Engineer: What surface does this minibinder cover? The target is galactoside O-acetyltransferase from Listeria, possibly just one domain of it.

The target sequence is: MFAKFTFSILNRLPMPNRLAPGRFLRHWKNQLAKTLFGSCAANSNLRPNLKLRHTKNIHIGKRSSIGDAARIIATAPVYIGDDVLMAPEVVILTDNHCVNGKTKILDSGTERKPVHIGNDVWIGTRVIILAGAEIPDGCVVAAGAVVPAKKYPPYSVIGGVPAKVIKQER

The starting binder, 73 residues long, is: GEKERRAKIKDALKFVRKFRSDTAKMIGKMEEANRTGKPLDGDPPTPQSMIRYLKRLYKQLTKIEKALEKALA

Backbone model:
């Protein structure tokens, strides 16, 4: 498809912030993503060197970013709200291999769970977001955290491996 | 139907034409900055590889534009 090919060309180019080449790339990657993603709202910032699978399952809100070199494997839906700041090298996964006693893992199948990221969220560099994770509105996710399918309060700071509440109110 | 098909092609053509035009303008700005030594707002001179990449994109957009125009003929 035209959009996939042209996006792949732009995806390899550096995007200096606030400069004309960066604004050009941000605009046209956003326009192409409107056809590639399940939904892509206005003014999203799709940074360079993204590794995206199953892009029709990716939904990104207004003014949100997918950080440099992020990897998103959207075998189930990934929902990213409005005003999300995503630092570089974030990984989002939506599937797990099942583990069933001594049955070979390869023979135990997979399960898929969507990922939900709310509005006004800051996701630090090299955060890993696991299948079924829910990051509510206003959260700050500390760099290097691994976020499992666990409940977190809105507007909290979470971090660590596995991620837990570091600060109840950001 | 044919009316819906033609409308989709016209929309794609408008999109491609704008993209192609913007790409040409960006290439021109980068080449002018490199020629004069005046950087694009704080970056070092644009690498020739980036310019070559955008020129490749421009060629592809030109081919696509022509194909869409032919589809409307």
């Amino acid at each position: 498809m035209f959009a996939k090919f042209t996006f792949s060309i732009l995806n390899r180019l550096p995007m200096p912030n606030r400069l004309a080449p960066g604004r050009f790339l941000r605009h046209w990657k956003n326009q192409l993503a409107k056809t590639l993603f399940g939904s892509c709202a206005a003014n999203s910032n799709l940074r360079p060197n993204l590794k995206l699978r199953h892009t029709k399952n990716i939904h990104i809100g207004k003014r949100s970013s997918i950080g440099d070199a992020a990897r998103i494997i959207a075998t189930a839906p990934v929902y990213i709200g409005d005003d999300v700041l995503m630092a570089p090298e974030v990984v989002i996964l939506t599937d797990n291999h099942c583990v069933n006693g001594k049955t070979k893992i390869l023979d135990s199948g997979t399960e898929r769970k969507p990922v939900h990221i709310g509005n006004d969220v800051w996701i630090g560099t090299r955060v890993i977001i696991l299948a079924g994770a829910e990051i509510p509105d206003g959260c700050v996710v500390a760099a290097g955290a691994v976020v499992p399918a666990k409940k977190y309060p809105p507007y909290s700071v979470i971090g660590g491996v596995p991620a837990k509440v570091i600060k109840q109110e950001r | 139907g044919e009316k819906e098909r033609r409308a989709k092609i016209k929309d794609a053509l408008k999109f491609v034409r704008k993209f192609r035009s913007d790409t040409a303008k960006m290439i021109g700005k980068m080449e002018e900055a490199n020629r004069t030594g005046k950087p694009l707002d704080g970056d070092p001179p644009t690498p020739q590889s980036m310019i070559r990449y955008l020129k490749r994109l421009y060629k592809q957009l030109t081919k696509i534009e022509k194909a869409l125009e032919k589809a409307l003929a």

Analyst: It covers a mostly hydrophobic surface near the start of the target sequence, running from Phe2, Leu10 and Leu13 through Leu19 and Pro21 to Phe24, Trp28 and Leu32. The binder lays two helices and part of their connecting loop across it. Every structure and outcome we discuss is a computed prediction, with no experimental check behind it.

Engineer: Each trial mutates the baseline, meaning the best binder so far. What happens with Phe19 to Val, Asp22 to Val and Met50 to Ile?

Analyst: Predicted affinity decreases sharply, and the variant cannot be placed reliably. In the baseline's first helix, Phe19 meets target Leu10, Trp28 and Leu32, while Asp22 lies against target Phe24 and hydrogen-bonds to Trp28. Met50, in the second helix, only grazes the target. All the replacements branch near the backbone, which helices tend to dislike, but their effects cannot be separated.

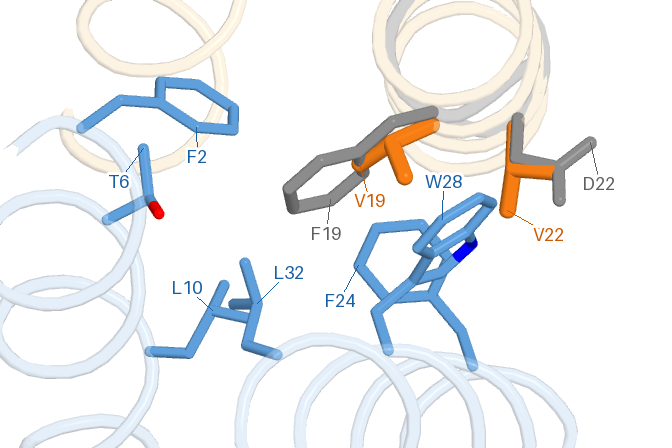
Phe19 to Val and Asp22 to Val on the baseline pose, with old side chains gray, new ones orange, and target residues including Phe24 and Trp28 blue. Only one of the repeated predictions is pictured each time, with dashes for its possible hydrogen bonds; some don't hold up in repeat predictions, and the text doesn't count them.

Engineer: And Phe19 to Met, Met26 to Gln and Met50 to Leu?

Analyst: Computed binding goes far down, again without a dependable pose. Binder Met26, in the first helix, normally covers target Ala20, Pro21 and Phe24. A polar amide may suit that greasy patch poorly, though the other mutations could contribute.

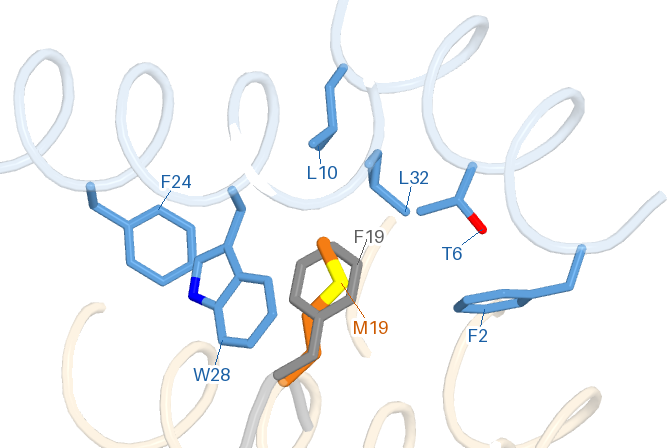
Phe19 to Met among target residues including Leu10, Trp28 and Leu32.

Engineer: What about Asp22 to Ser, Met26 to Ile and Asp43 to Arg?

Analyst: That scores far below the baseline, and its placement is uncertain. It reshapes the side chains facing target Phe24 and reverses the charge of binder Asp43, a loop residue resting on target Leu19. No single mutation can take the blame.

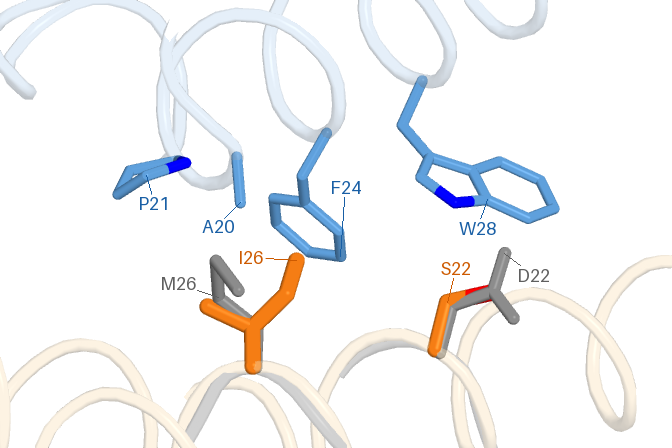
Met26 to Ile and Asp22 to Ser on the baseline pose, with target Ala20, Pro21, Phe24 and Trp28.

Engineer: How does Met26 to Leu fare alone?

Analyst: Predicted affinity decreases. Leucine still reaches target Ala20, Pro21 and Phe24, and binder Phe19 even gains contact with target Phe24. Flexible methionine may fit this pose more comfortably, but the contacts do not explain the drop.

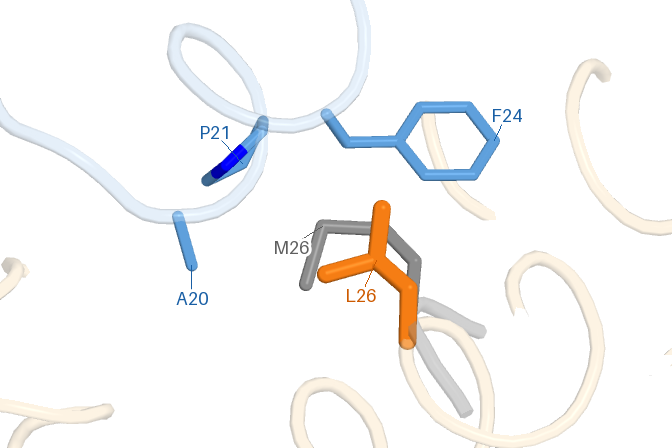
Met26 to Leu beside target Ala20, Pro21 and Phe24.

Engineer: And Ser21 to Val, in the first helix?

Analyst: It is predicted to destabilize the complex, and the pose becomes unreliable. Binder Ser21 has no consistent contact with the target, so any cause is probably indirect, perhaps an effect on the helix itself.

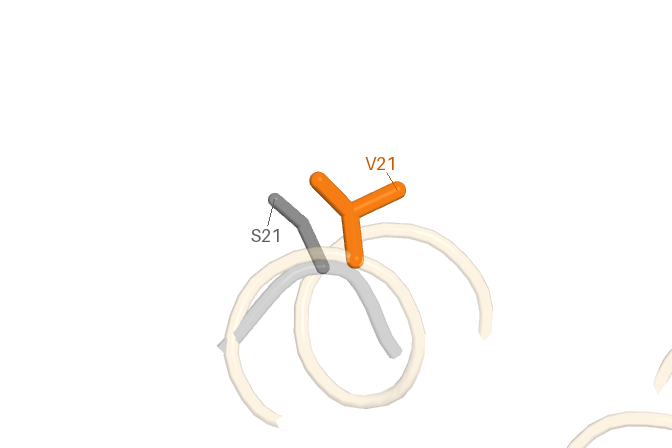
Ser21 to Val, with no target residue near enough to draw.

Engineer: What does Asp22 to Asn do?

Analyst: The modelled interface deteriorates severely. The aspartate touches target Phe24 and hydrogen-bonds to target Trp28. Asparagine is similar in size but neutral, and with no trustworthy pose to inspect, the reason for so large a loss stays open.

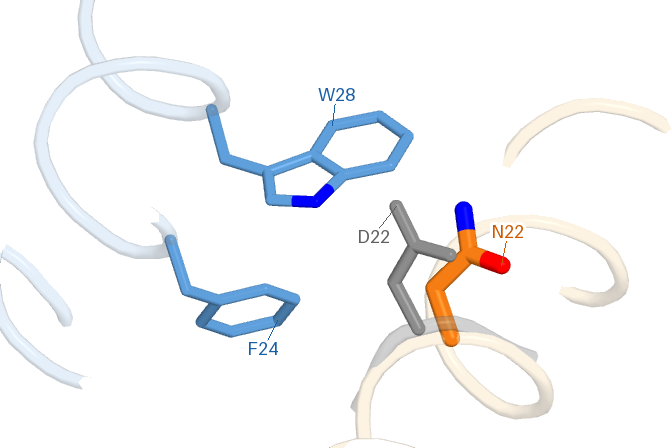
Asp22 to Asn next to target Phe24 and Trp28.

Engineer: What about Phe19 to Met by itself?

Analyst: Computed binding is essentially unchanged, so the starting design remains the baseline. Methionine keeps target Leu10 and Trp28 and trades Leu32 for Thr6. A long hydrophobic chain apparently can stand in for the ring. That points to Met26 to Gln, Met50 to Leu or the combination as the problem in the earlier trial containing this mutation.

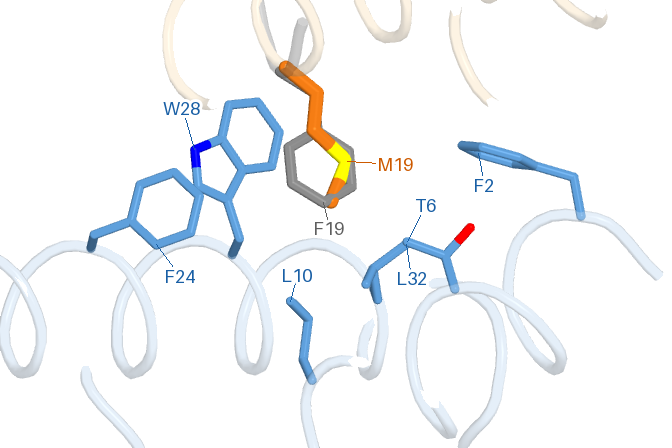
Phe19 to Met with target residues including Thr6, Leu10, Trp28 and Leu32.

Engineer: Next come Glu2 to Lys, Asp41 to Asn and Tyr53 to Asn.

Analyst: Predicted affinity increases greatly, and this becomes the baseline. Binder position 2 makes no lasting target contact either way. In the loop, position 41 goes from brushing target Leu19 to brushing Ala20 and Arg23. In the second helix, Asn53 keeps tyrosine's contact with target Leu13 but gives up Arg12.

Elsewhere, binder Asp43 gains a salt bridge to target Arg23 and a hydrogen bond to the backbone of target Ala20, and binder Phe19 reaches target Phe24. Binder Asp22 loses its hydrogen bond, while binder Leu40 and Gln60 leave target Pro21 and Phe5 respectively. Better anchoring of the loop may explain the gain, but no mutation earns the credit alone.

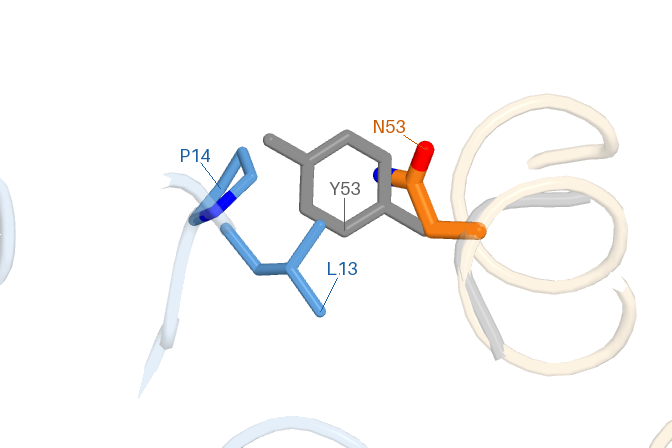
Tyr53 to Asn near target Leu13 and Pro14, with the old binder laid onto the new pose.

Engineer: With those three carried forward, what does Met26 to Leu do?

Analyst: It scores about level with the baseline and is not kept. Leucine holds target Ala20 and Phe24 but loses Pro21, and binder Leu40 and Leu54 lose target Ala20 and Leu25 respectively. This mutation hurts the starting design, so its cost seems to depend on context.

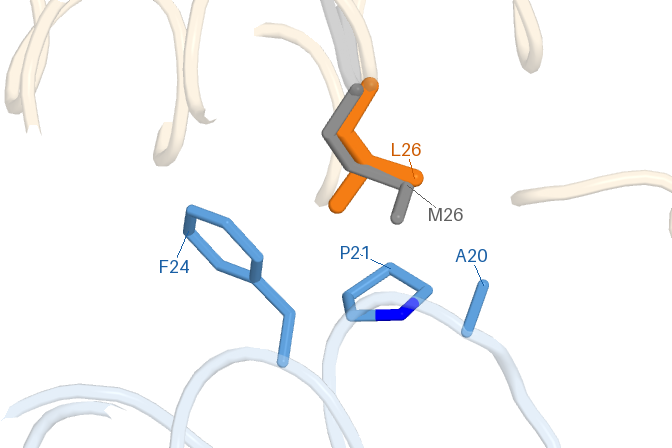
Met26 to Leu facing target Ala20, Pro21 and Phe24.

Engineer: How about Phe15 to Tyr, Phe19 to Leu and Asp22 to Glu, all in the first helix?

Analyst: The modelled interface deteriorates greatly. Binder Tyr15 keeps target Trp28 and Leu32 but loses Gln31, and binder Leu19 no longer reaches target Thr6 or Leu10. Binder Thr23 also leaves target Phe24. Glu22 restores the hydrogen bond to target Trp28 without rescuing the design. Thinner hydrophobic packing is a plausible cause, though the mutations are not separated.

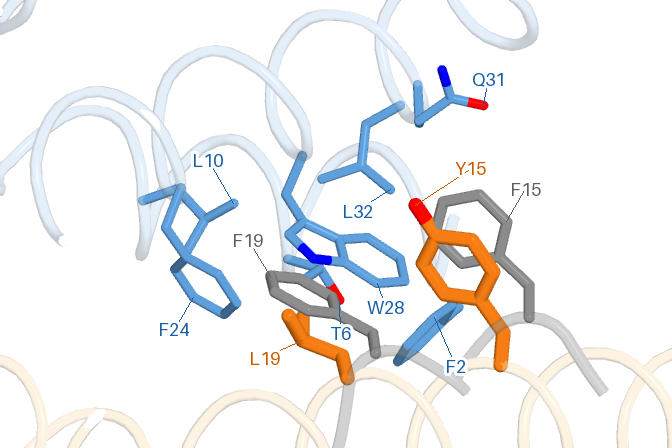
Phe19 to Leu and Phe15 to Tyr, with target residues including Thr6, Leu10, Trp28 and Gln31.

Engineer: And Lys18 to Phe, in the same helix?

Analyst: Computed binding goes down steeply. Both side chains lie against target Trp28. New contacts appear, including binder Asp22's hydrogen bond to that tryptophan, while binder Met26 and Leu54 lose target Pro21 and Leu25 respectively. Similar losses are tolerated with Met26 to Leu, so the contacts leave this result unexplained.

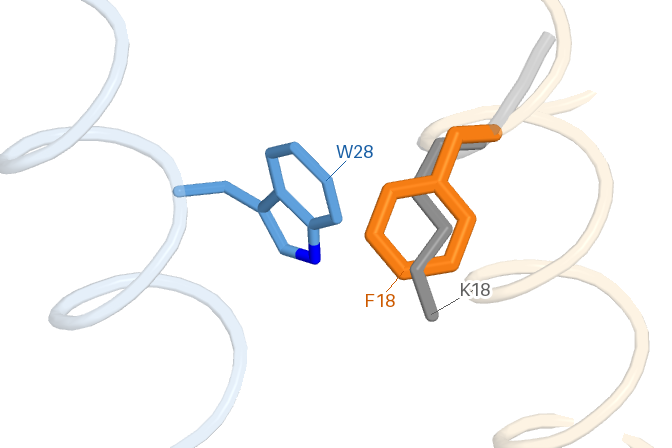
Lys18 to Phe against target Trp28.

Engineer: What happens with Pro47 to Tyr, in the loop?

Analyst: The variant scores below the baseline. Proline touches target Leu19, whereas tyrosine meets target Pro21, and the salt bridge from binder Asp43 to target Arg23 disappears. Replacing rigid proline with a bulky ring may rearrange the loop that presents the aspartate.

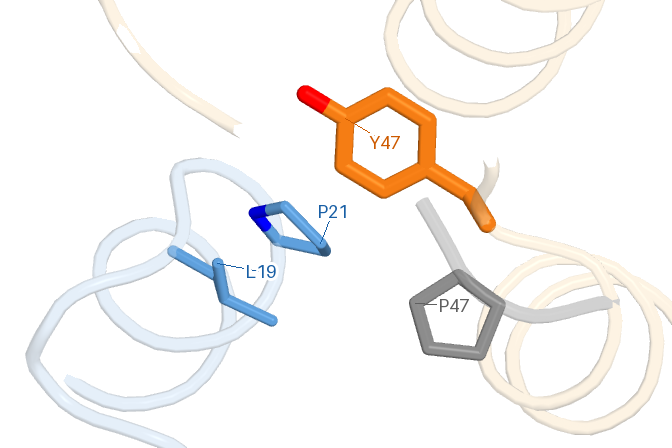
Pro47 to Tyr near target Leu19 and Pro21.

Engineer: What about Met30 to Arg, Asn53 to Ala and Gln60 to Trp?

Analyst: Predicted affinity decreases. Binder positions 30 and 53 keep target Pro21 and Leu13 respectively. In the second helix, Trp60 retains target Ile9, adds Phe5 and hydrogen-bonds to Thr6. However, binder Asp43 loses its salt bridge, and binder Asp22 and Leu40 part from target Phe24 and Ala20. Those losses may outweigh the gains, but which mutation causes them is unknown.

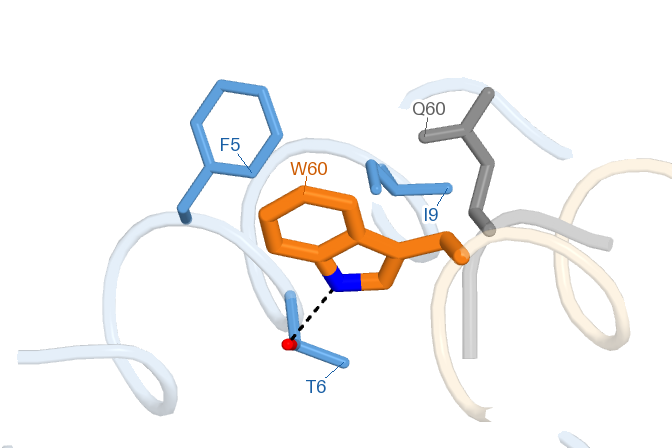
Gln60 to Trp with target Phe5, Thr6 and Ile9.

Engineer: And Leu57 to Tyr, in the second helix?

Analyst: It is predicted to destabilize the complex severely, leaving no credible pose. The leucine sits against target Leu10, a natural hydrophobic pairing. There may be no room for a larger ring with a polar hydroxyl.

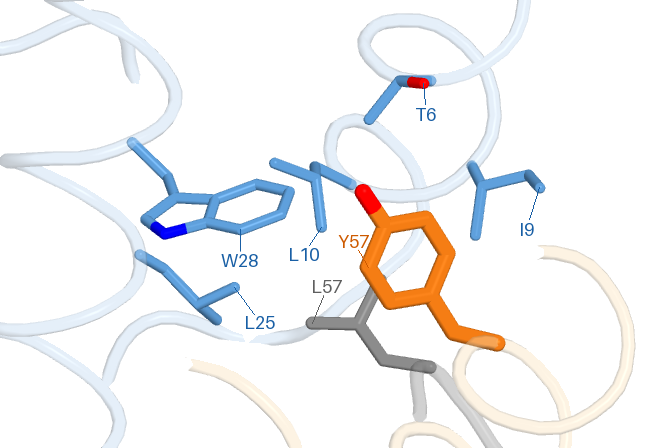
Leu57 to Tyr among target residues including Thr6, Ile9 and Leu10.

Engineer: How does Asp22 to Ser do on its own?

Analyst: Predicted affinity holds roughly steady, and the baseline stays. Serine touches target Phe24 and Trp28 just as aspartate does. Negative charge therefore looks dispensable here, at least in this baseline, which already lacks the hydrogen bond to target Trp28.

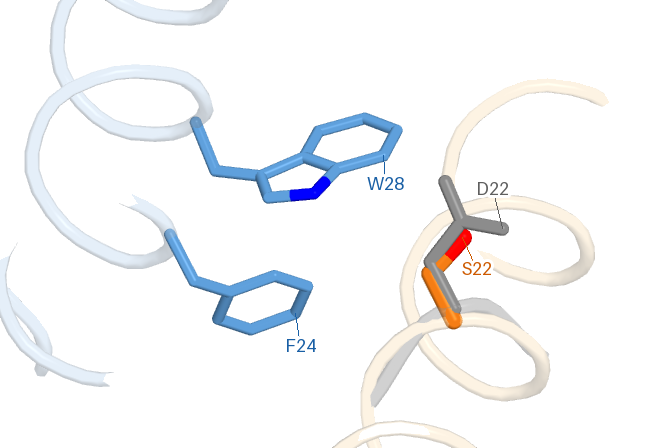
Asp22 to Ser beside target Phe24 and Trp28.

Engineer: What does Asn41 to Tyr do in the loop?

Analyst: It scores far below the baseline. Asparagine only skims target Ala20 and Arg23, and tyrosine finds no regular partner. The pose shifts, with binder Phe19 exchanging target Thr6 and Phe24 for Leu32, and binder Leu40 leaving target Ala20. A residue with little direct contact can apparently influence how the whole binder sits.

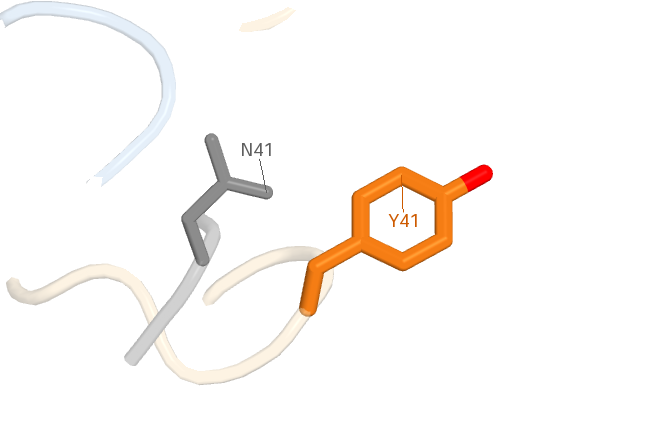
Asn41 to Tyr, with the old binder laid onto the new pose and no target residue near enough to draw.

Engineer: And Met30 to Val, in the first helix?

Analyst: Computed binding goes up, and valine joins the baseline. Both side chains contact target Pro21, so the contacts do not reveal why. A compact hydrophobic group may cover the proline ring while giving up less flexibility than methionine.

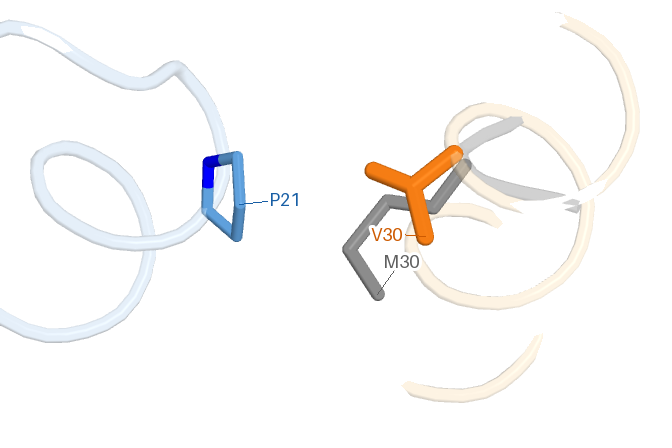
Met30 to Val against target Pro21.

Engineer: What about Leu54 to Lys, in the second helix?

Analyst: The modelled interface deteriorates drastically, with no reliable placement, so leucine stays. It nestles against target Phe24 and Leu25, where lysine would probably bury a charge among nonpolar groups.

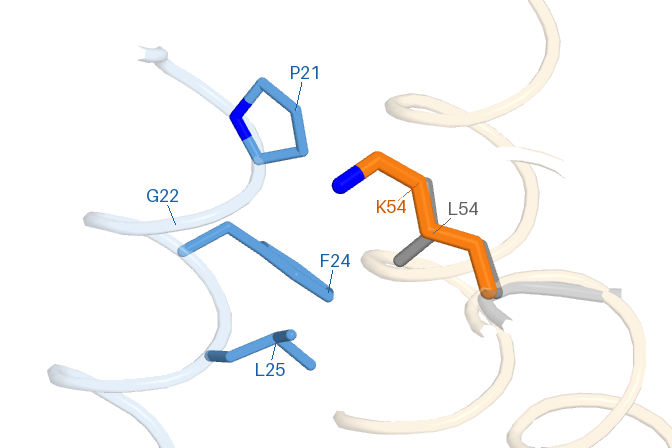
Leu54 to Lys on the baseline pose, with target Pro21, Gly22, Phe24 and Leu25.

Engineer: Which design comes out best overall?

Analyst: The one carrying Glu2 to Lys, Met30 to Val, Asp41 to Asn and Tyr53 to Asn. It scores far above the start, and its interface is predicted with confidence.

Its sequence is: GKKERRAKIKDALKFVRKFRSDTAKMIGKVEEANRTGKPLNGDPPTPQSMIRNLKRLYKQLTKIEKALEKALA

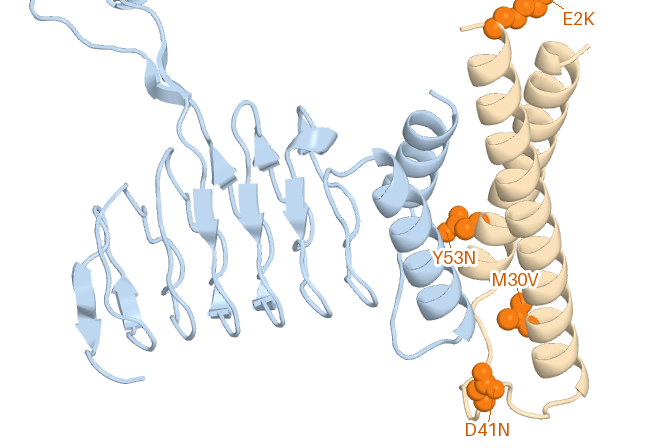
The final complex, with the target pale blue, the binder pale orange and side chains that differ from the start as orange spheres.

Engineer: So what does this target want from a binder?

Analyst: The predictions favor a hydrophobic face spread over both helices. On the first, Phe15 and Phe19 surround target Trp28, with Phe19 also reaching target Leu10 and Phe24. Position 19 seems to need reach, and methionine is tolerated there in the starting design. Binder Met26 and a compact Val30 cover target Pro21. On the second helix, Leu54 meets target Phe24 and Leu25, Leu57 meets target Leu10, and Ile64 covers target Phe2 and Phe5.

In the loop, the predictions favor Asp43 pairing with target Arg23 and the Ala20 backbone, with binder Asn41 and Pro47 kept nearby. Binder position 22 accepts aspartate or serine in the improved background, though asparagine fares badly in the original one.

They disfavor lysine at binder position 54, tyrosine at 41, 47 or 57, phenylalanine at 18 and valine at 21. Although the target surface is rich in aromatic rings, every trial that puts a ring at a previously nonaromatic position lowers predicted affinity, even when new contacts form.